# Side-chain swaps in a minibinder against NrdR

NrdR is a bacterial transcriptional repressor that regulates ribonucleotide reductase genes. The site addressed here consisted of helices near its C-terminus and a neighbouring loop, which together presented a nonpolar surface bordered by charged residues.

Target sequence: MRCPSCGHPESKVVDSRPSEEYNSIRRRRECLKCGTRFTTYERLGDSPLIVIKADGTSQVFSREKLYRGISIACAKRPNIPNEKKTEIIDSIEAQLRNTGKNEIRSKELGDMVLERLRGLDDVAYIRFASVYKDFQSIEEFEDALKGLE

Starting binder, 71 residues: SLIEEIEKEIKKIPDPDSKKSTLKLLKLLQKVDSKSDFDFFMNVIVMSMKKNGVDPKKVIKLLEELRKDVP

In silico complex, binder last:
């Protein structure tokens, strides 16, 4: 961790305490070159998750991109407040970490969102399914509607 | 009512699964809060009727009347 004042790479820990709010260890550090004291937060590191698209290309999982997709589908739906959207994303990230896999197919990620929307708001469920899976035919809508039963 | 007239037209769909799904789409259309969402479900209903060989013209007219009450 580089000193924010002088950029020196080495510092010593002068205090460590749990931070329950951020599920991390809060550390007070002192730069070994200039003596500047600064705070760092250390938490369990995760490997990047790769999303594999239908065309075979890949991209790094983006919590922000997923939130935007959910928000579009849930726009103006009273049963899905912003807190619920955050809960959905947190639940998905936790499930993905528990599998131990570094890759997921885009379709599987969409299915995880749909599983969590089922029972909350049927309009949001169908809107998300149609956009995320790029429905081209009525049969795809019919299959999605069966999922709400 | 307008909804009852629309249901009569949708019930002309011969395939039981498509008929059930299209009636559910009509229920979802009644829950929307915007013209954009209304038009989304209207287009899906019309697509279902055309696929199943049922002329959607009457349903389109009836849905346009319902659309007037959507914000």

The binder faced this site with helices 2 and 3 and the loop joining them. On the target, Val123, Ile126, Ile138, Phe141 and Leu145 supplied nonpolar surface, Arg77 and Arg127 positive charge, and Glu139, Glu142 and Glu149 negative charge. Every structure and outcome here came from prediction, and binding was never measured.

Each candidate carried one swap and was compared with the current lead, the best design up to that point, beginning with the starting binder.

## F41R

Phe41, in binder helix 3, rested against the target's Val123 and Ile126. The predicted affinity conferred by F41R trailed that of the current lead by a wide margin, and the swap was dropped. The candidate could not be placed reliably on the target, probably because a charged group was a poor partner for two aliphatic side chains.

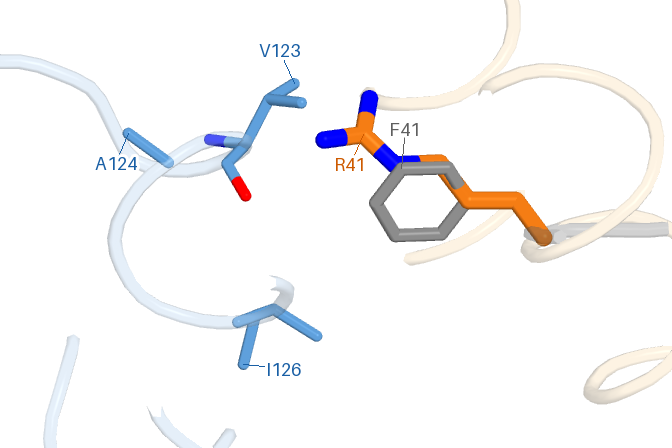
F41R overlaid on the earlier design's pose, with the old side chain gray, the new one orange, and target residues Val123, Ala124 and Ile126 blue. Dashes in these pictures mark polar contacts in a single prediction; the description keeps to bonds found in a majority of the models.

## S48Y

The binder's Ser48, further along helix 3, touched target Ile138. For S48Y, the computed binding verdict was unfavorable, so serine stayed. No dependable complex emerged; a tyrosine ring may have needed more room than the site offered.

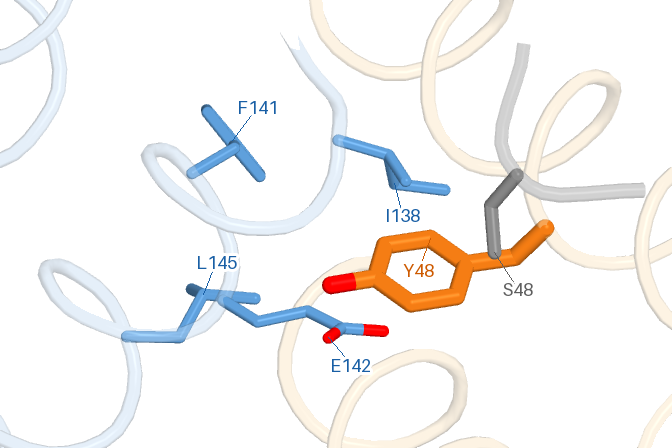
S48Y beside target residues Ile138, Phe141, Glu142 and Leu145.

## F41V

This swap put a small, branched side chain where the binder's Phe41 met target Val123 and Ile126. F41V amounted to a downgrade in predicted binding and was set aside. Its docking was uncertain, but the result suggested that nonpolar character was not enough without the reach of the ring.

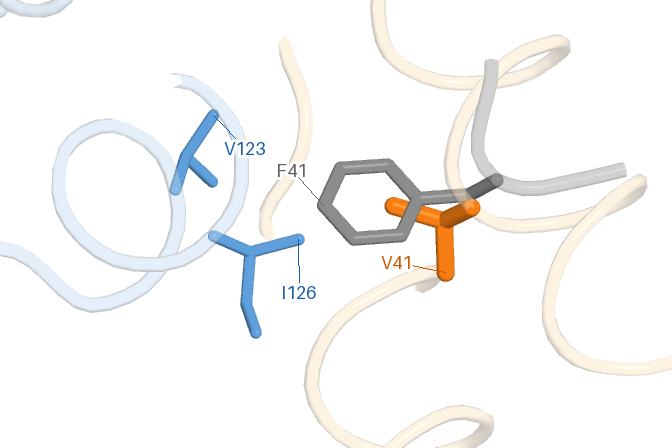
F41V with target residues Val123 and Ile126.

## F40I

Phe40, in binder helix 3, lay across the target's Ile126, Arg127, Ser130 and Phe141. The F40I change seemed to hurt modelled binding and was not kept. With no trustworthy pose to inspect, a plausible reading was that isoleucine could not cover the same broad patch as a flat aromatic ring.

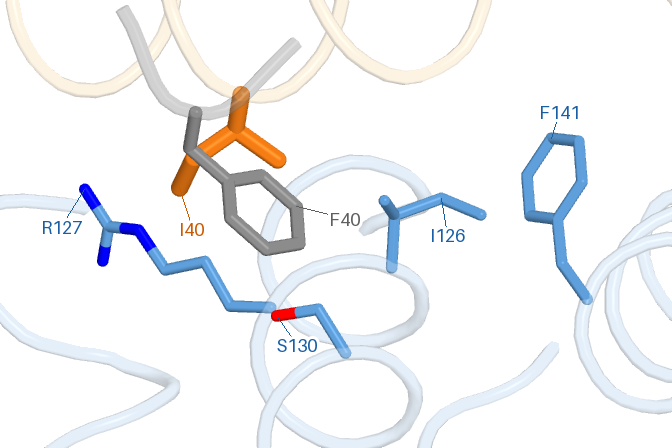
F40I among target residues Ile126, Arg127, Ser130 and Phe141.

## D37W

Asp37, early in binder helix 3, leaned on target Arg127 and formed a salt bridge with it. The affinity expected with D37W fell far below that of the current lead, which stood. The new contacts could not be established. Tryptophan removed the negative charge and added considerable bulk, and either could have contributed.

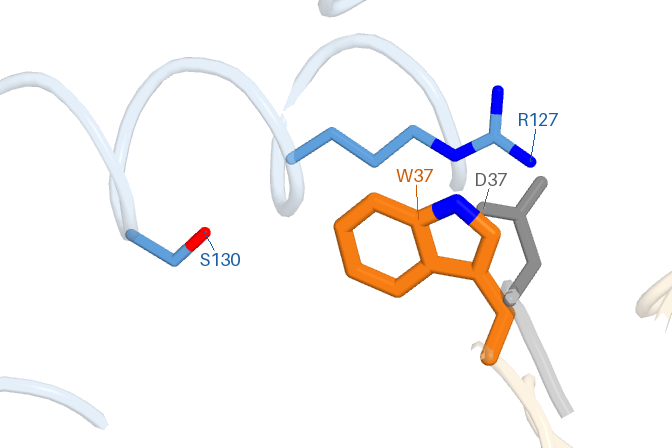
D37W near target residues Arg127 and Ser130.

## K51R

Lys51, in binder helix 3, lay against target Ile138 and paired its charge with Glu139. The predicted verdict on K51R was unfavorable, and lysine was retained. The binder's placement became doubtful even though the charge was conserved, perhaps because arginine's broader tip fitted less well.

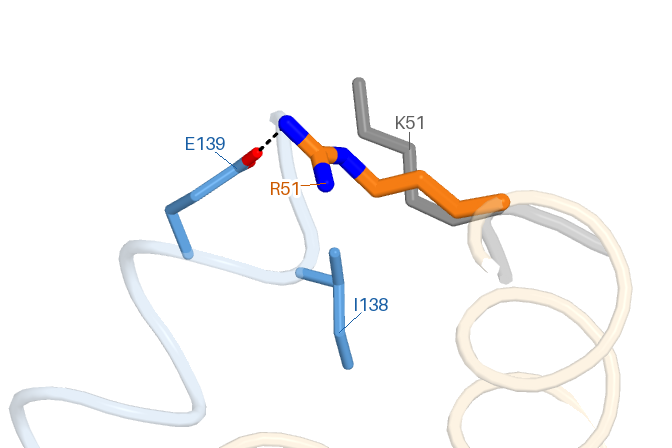
K51R with target residues Ile138 and Glu139.

## F41M

Here a flexible, nonpolar methionine replaced the binder ring that covered target Val123 and Ile126. F41M was best read as a downgrade to modelled binding, and Phe41 remained. Again there was no convincing pose. Taken with arginine and valine, this pointed to a need for phenylalanine's size and rigid shape.

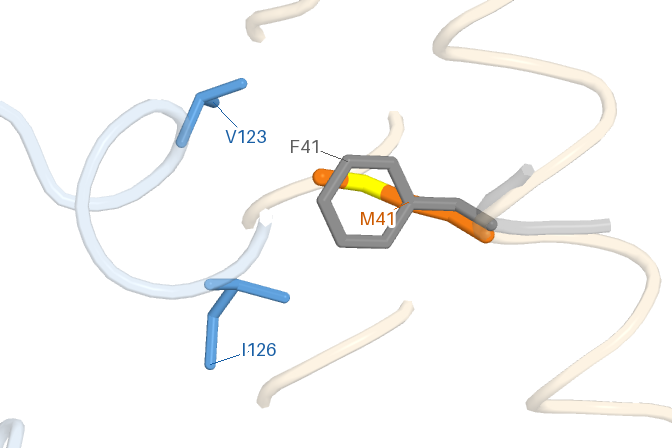
F41M next to target residues Val123 and Ile126.

## M47I

Met47, in binder helix 3, made contact with target Ile138. The M47I change appeared to weaken predicted binding and was discarded. The complex was too uncertain to show why, although isoleucine, which branches close to the backbone, may have lacked methionine's reach and flexibility.

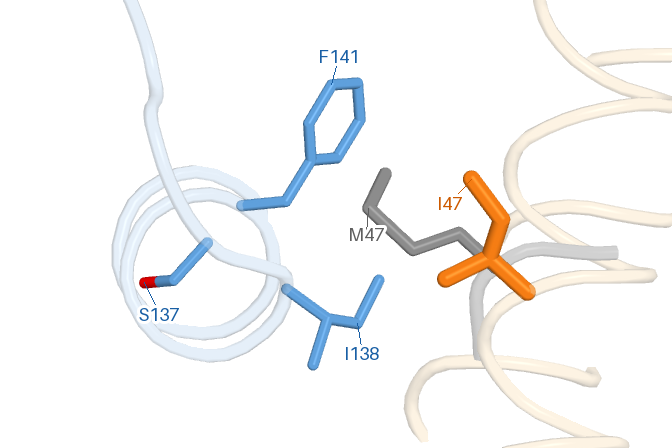
M47I alongside target residues Ser137, Ile138 and Phe141.

## K24G

Lys24, in binder helix 2, lay along the target's Leu145 and Leu148. The computed affinity with K24G roughly equalled that of the current lead, which was left unchanged. Gly24 made no lasting contact with the target, so the lysine's packing had probably contributed little.

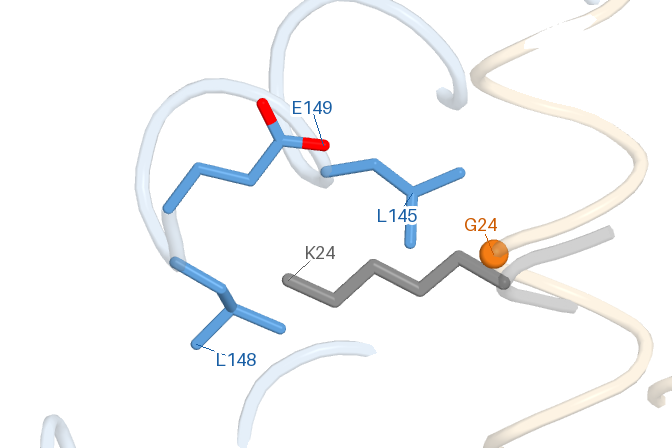
K24G opposite target residues Leu145, Leu148 and Glu149.

## V32Y

Val32, in the loop between binder helices 2 and 3, sat against target Val123. For V32Y, the modelled binding verdict was strongly unfavorable, and the swap was rejected. No reliable arrangement of the two proteins was found. The loop may have passed too close to the target to accommodate a large ring.

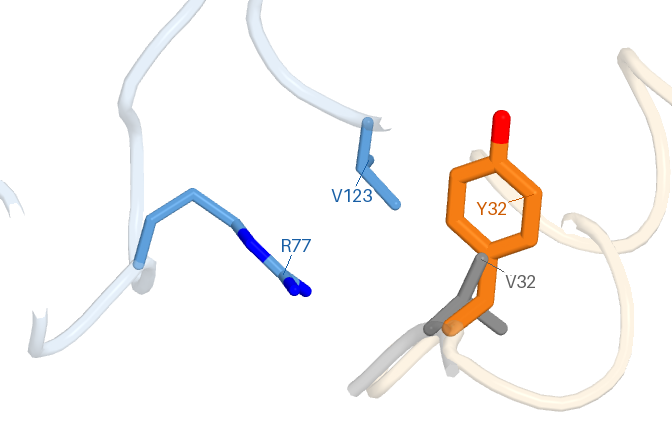
V32Y with target residues Arg77 and Val123.

## K31W

Lys31, at the end of binder helix 2, shared a backbone hydrogen bond with target Arg77. K31W counted as a large downgrade to predicted binding and went no further. Its binding mode was unresolved, but the bulky indole might have obstructed the close approach that this bond required.

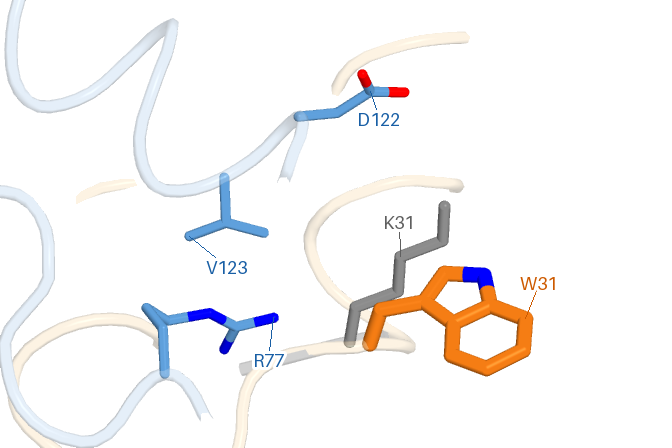
K31W near target residues Arg77, Asp122 and Val123.

## D37S

This swap placed a small, neutral serine where the binder's Asp37 had paired with target Arg127. The D37S change seemed to harm computed binding, so aspartate stayed. The pose was again unreliable. Because both a small and a large neutral replacement lost ground, the negative charge itself probably mattered.

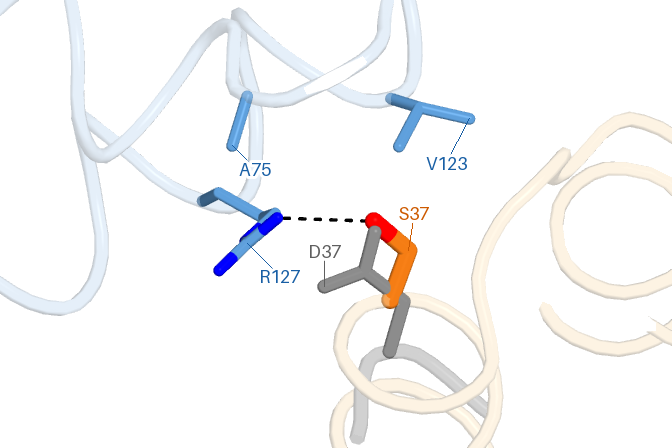
D37S with target residues Ala75, Val123 and Arg127.

## K31Q

Glutamine, polar but uncharged, replaced the binder's Lys31 at the backbone hydrogen bond with target Arg77. The predicted affinity conferred by K31Q exceeded that of the current lead, and this candidate took its place. Gln31 preserved the bond, while the binder's Lys24 lost contact with target Leu145. The contacts alone did not explain the gain. Removing a positive charge near the arginine may have eased repulsion without adding tryptophan's bulk.

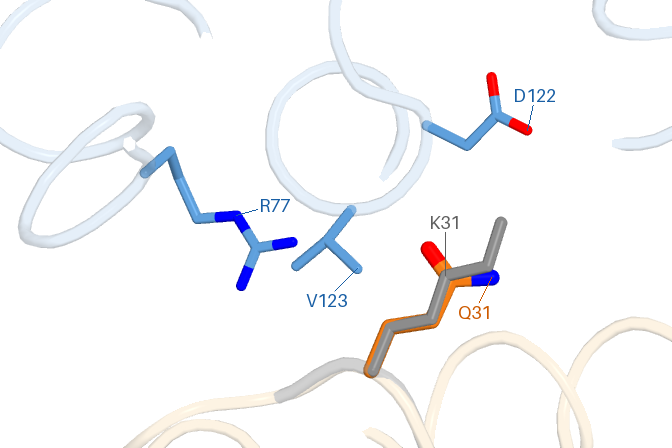
K31Q beside target residues Arg77, Asp122 and Val123.

## V44Y

In the current lead, now carrying K31Q, Val44 of helix 3 touched target Phe141. The verdict on V44Y was unfavorable for predicted binding, and valine was kept. Tyr44 reached both Ile138 and Phe141 on the target, and the binder's Leu25 also met Phe141, but its Met47 lost hold of Ile138. The ring may have displaced useful packing, a cost that the added contacts did not repay.

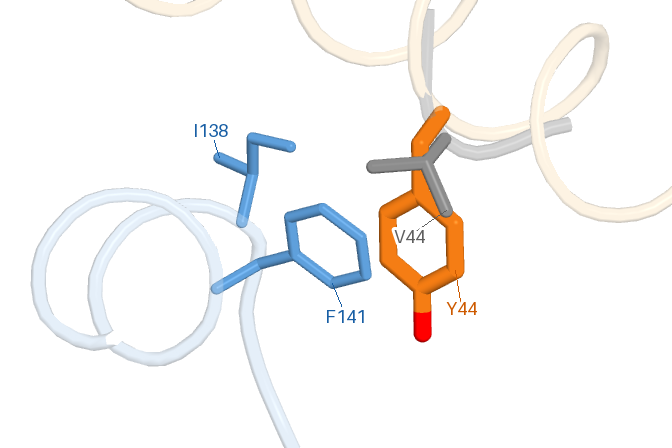
V44Y with target residues Ile138 and Phe141.

## V32A

In the current lead, loop residue Val32 only grazed the target's Arg77 and Val123. V32A was an upgrade to modelled binding and was carried forward with K31Q. Ala32 itself merely brushed Arg77, and the new contacts came from its neighbours. Binder Ser36 gained a hydrogen bond to target Arg127, while binder Asp37 added a salt bridge with Arg77 and packing against Val123. A smaller side chain probably let this stretch settle closer, consistent with tyrosine's poor showing at the same position.

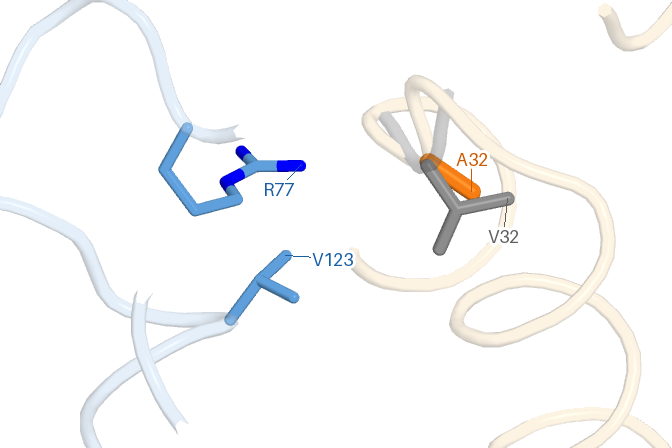
V32A next to target residues Arg77 and Val123.

## L28V

Leu28, in binder helix 2, nestled against the target's Asp122 and Val123. The L28V change seemed to hurt predicted binding badly and was not adopted. The candidate had no well-defined pose. Valine, shorter and less suited to a helix, may have left a gap or unsettled helix 2.

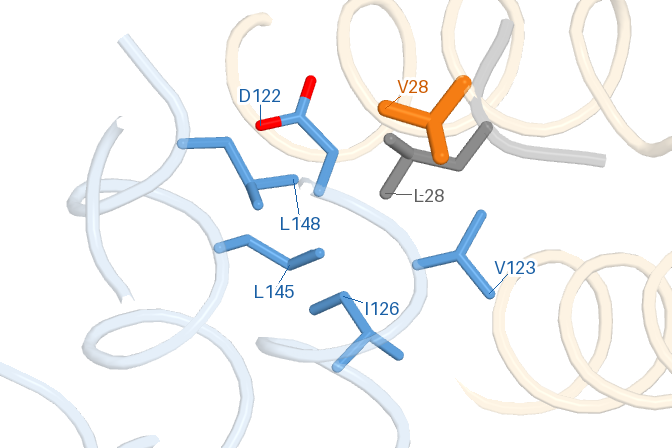
L28V among target residues Asp122, Val123, Ile126, Leu145 and Leu148.

## S21Y

Ser21, earlier in binder helix 2, touched target Glu142. The affinity expected with S21Y surpassed that of the current lead, and the swap was kept. Tyr21 lay against the target's Glu142, Leu145 and Lys146 and hydrogen-bonded to Glu149. The binder's Lys20 also regained the salt bridge with Glu149 seen in the starting design. Tyrosine likely suited this mixed surface because its ring could cover nonpolar atoms while its hydroxyl reached a carboxylate.

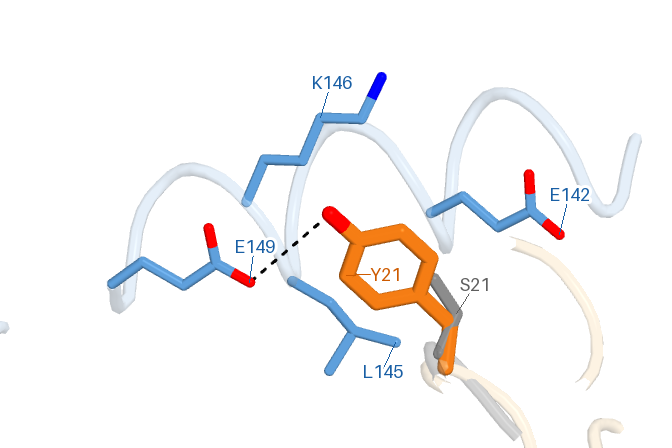
S21Y with target residues Glu142, Leu145, Lys146 and Glu149.

## S21Y, K31Q and V32A together

The best design overall combined these three swaps. Its predicted binding was far better than that of the starting binder, and its interface was modelled with confidence.

Final binder: SLIEEIEKEIKKIPDPDSKKYTLKLLKLLQQADSKSDFDFFMNVIVMSMKKNGVDPKKVIKLLEELRKDVP

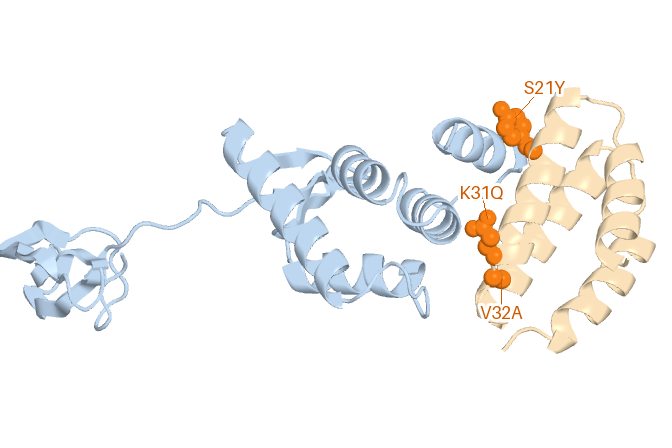
The whole final complex, with the target pale blue, the binder pale orange, and the side chains changed by S21Y, K31Q and V32A as orange spheres.

## What NrdR wanted from a binder

The predictions favored a nonpolar centre, with binder Phe40 and Phe41 covering the target patch around Val123, Ile126 and Phe141, and binder Leu28 reaching target Asp122 and Val123. Every replacement tried at these positions lost ground, even the nonpolar ones. Around target Ile138 and Phe141, the binder's Val44, Met47, Ser48 and Lys51 were each preferred to the one alternative tried, with the lysine also pairing with target Glu139.

Facing the target's Arg77 and Arg127, the models favored an acidic residue at binder position 37, a neutral, slender one at 31 and a small one at 32. Binder Asp33 and Ser36 added polar contacts there but were never varied. Toward target Leu145 and Glu149, binder position 21 benefited from a ring with a hydrogen-bonding tip, whereas the side chain at 24 appeared dispensable.

The predictions argued against shortening the central nonpolar side chains, placing a charge at binder position 41, or removing the one at 37. They also disfavored large aromatics at 31, 32, 37, 44 and 48. Of the positions where a ring was added, only 21, at the edge of the interface, rewarded it.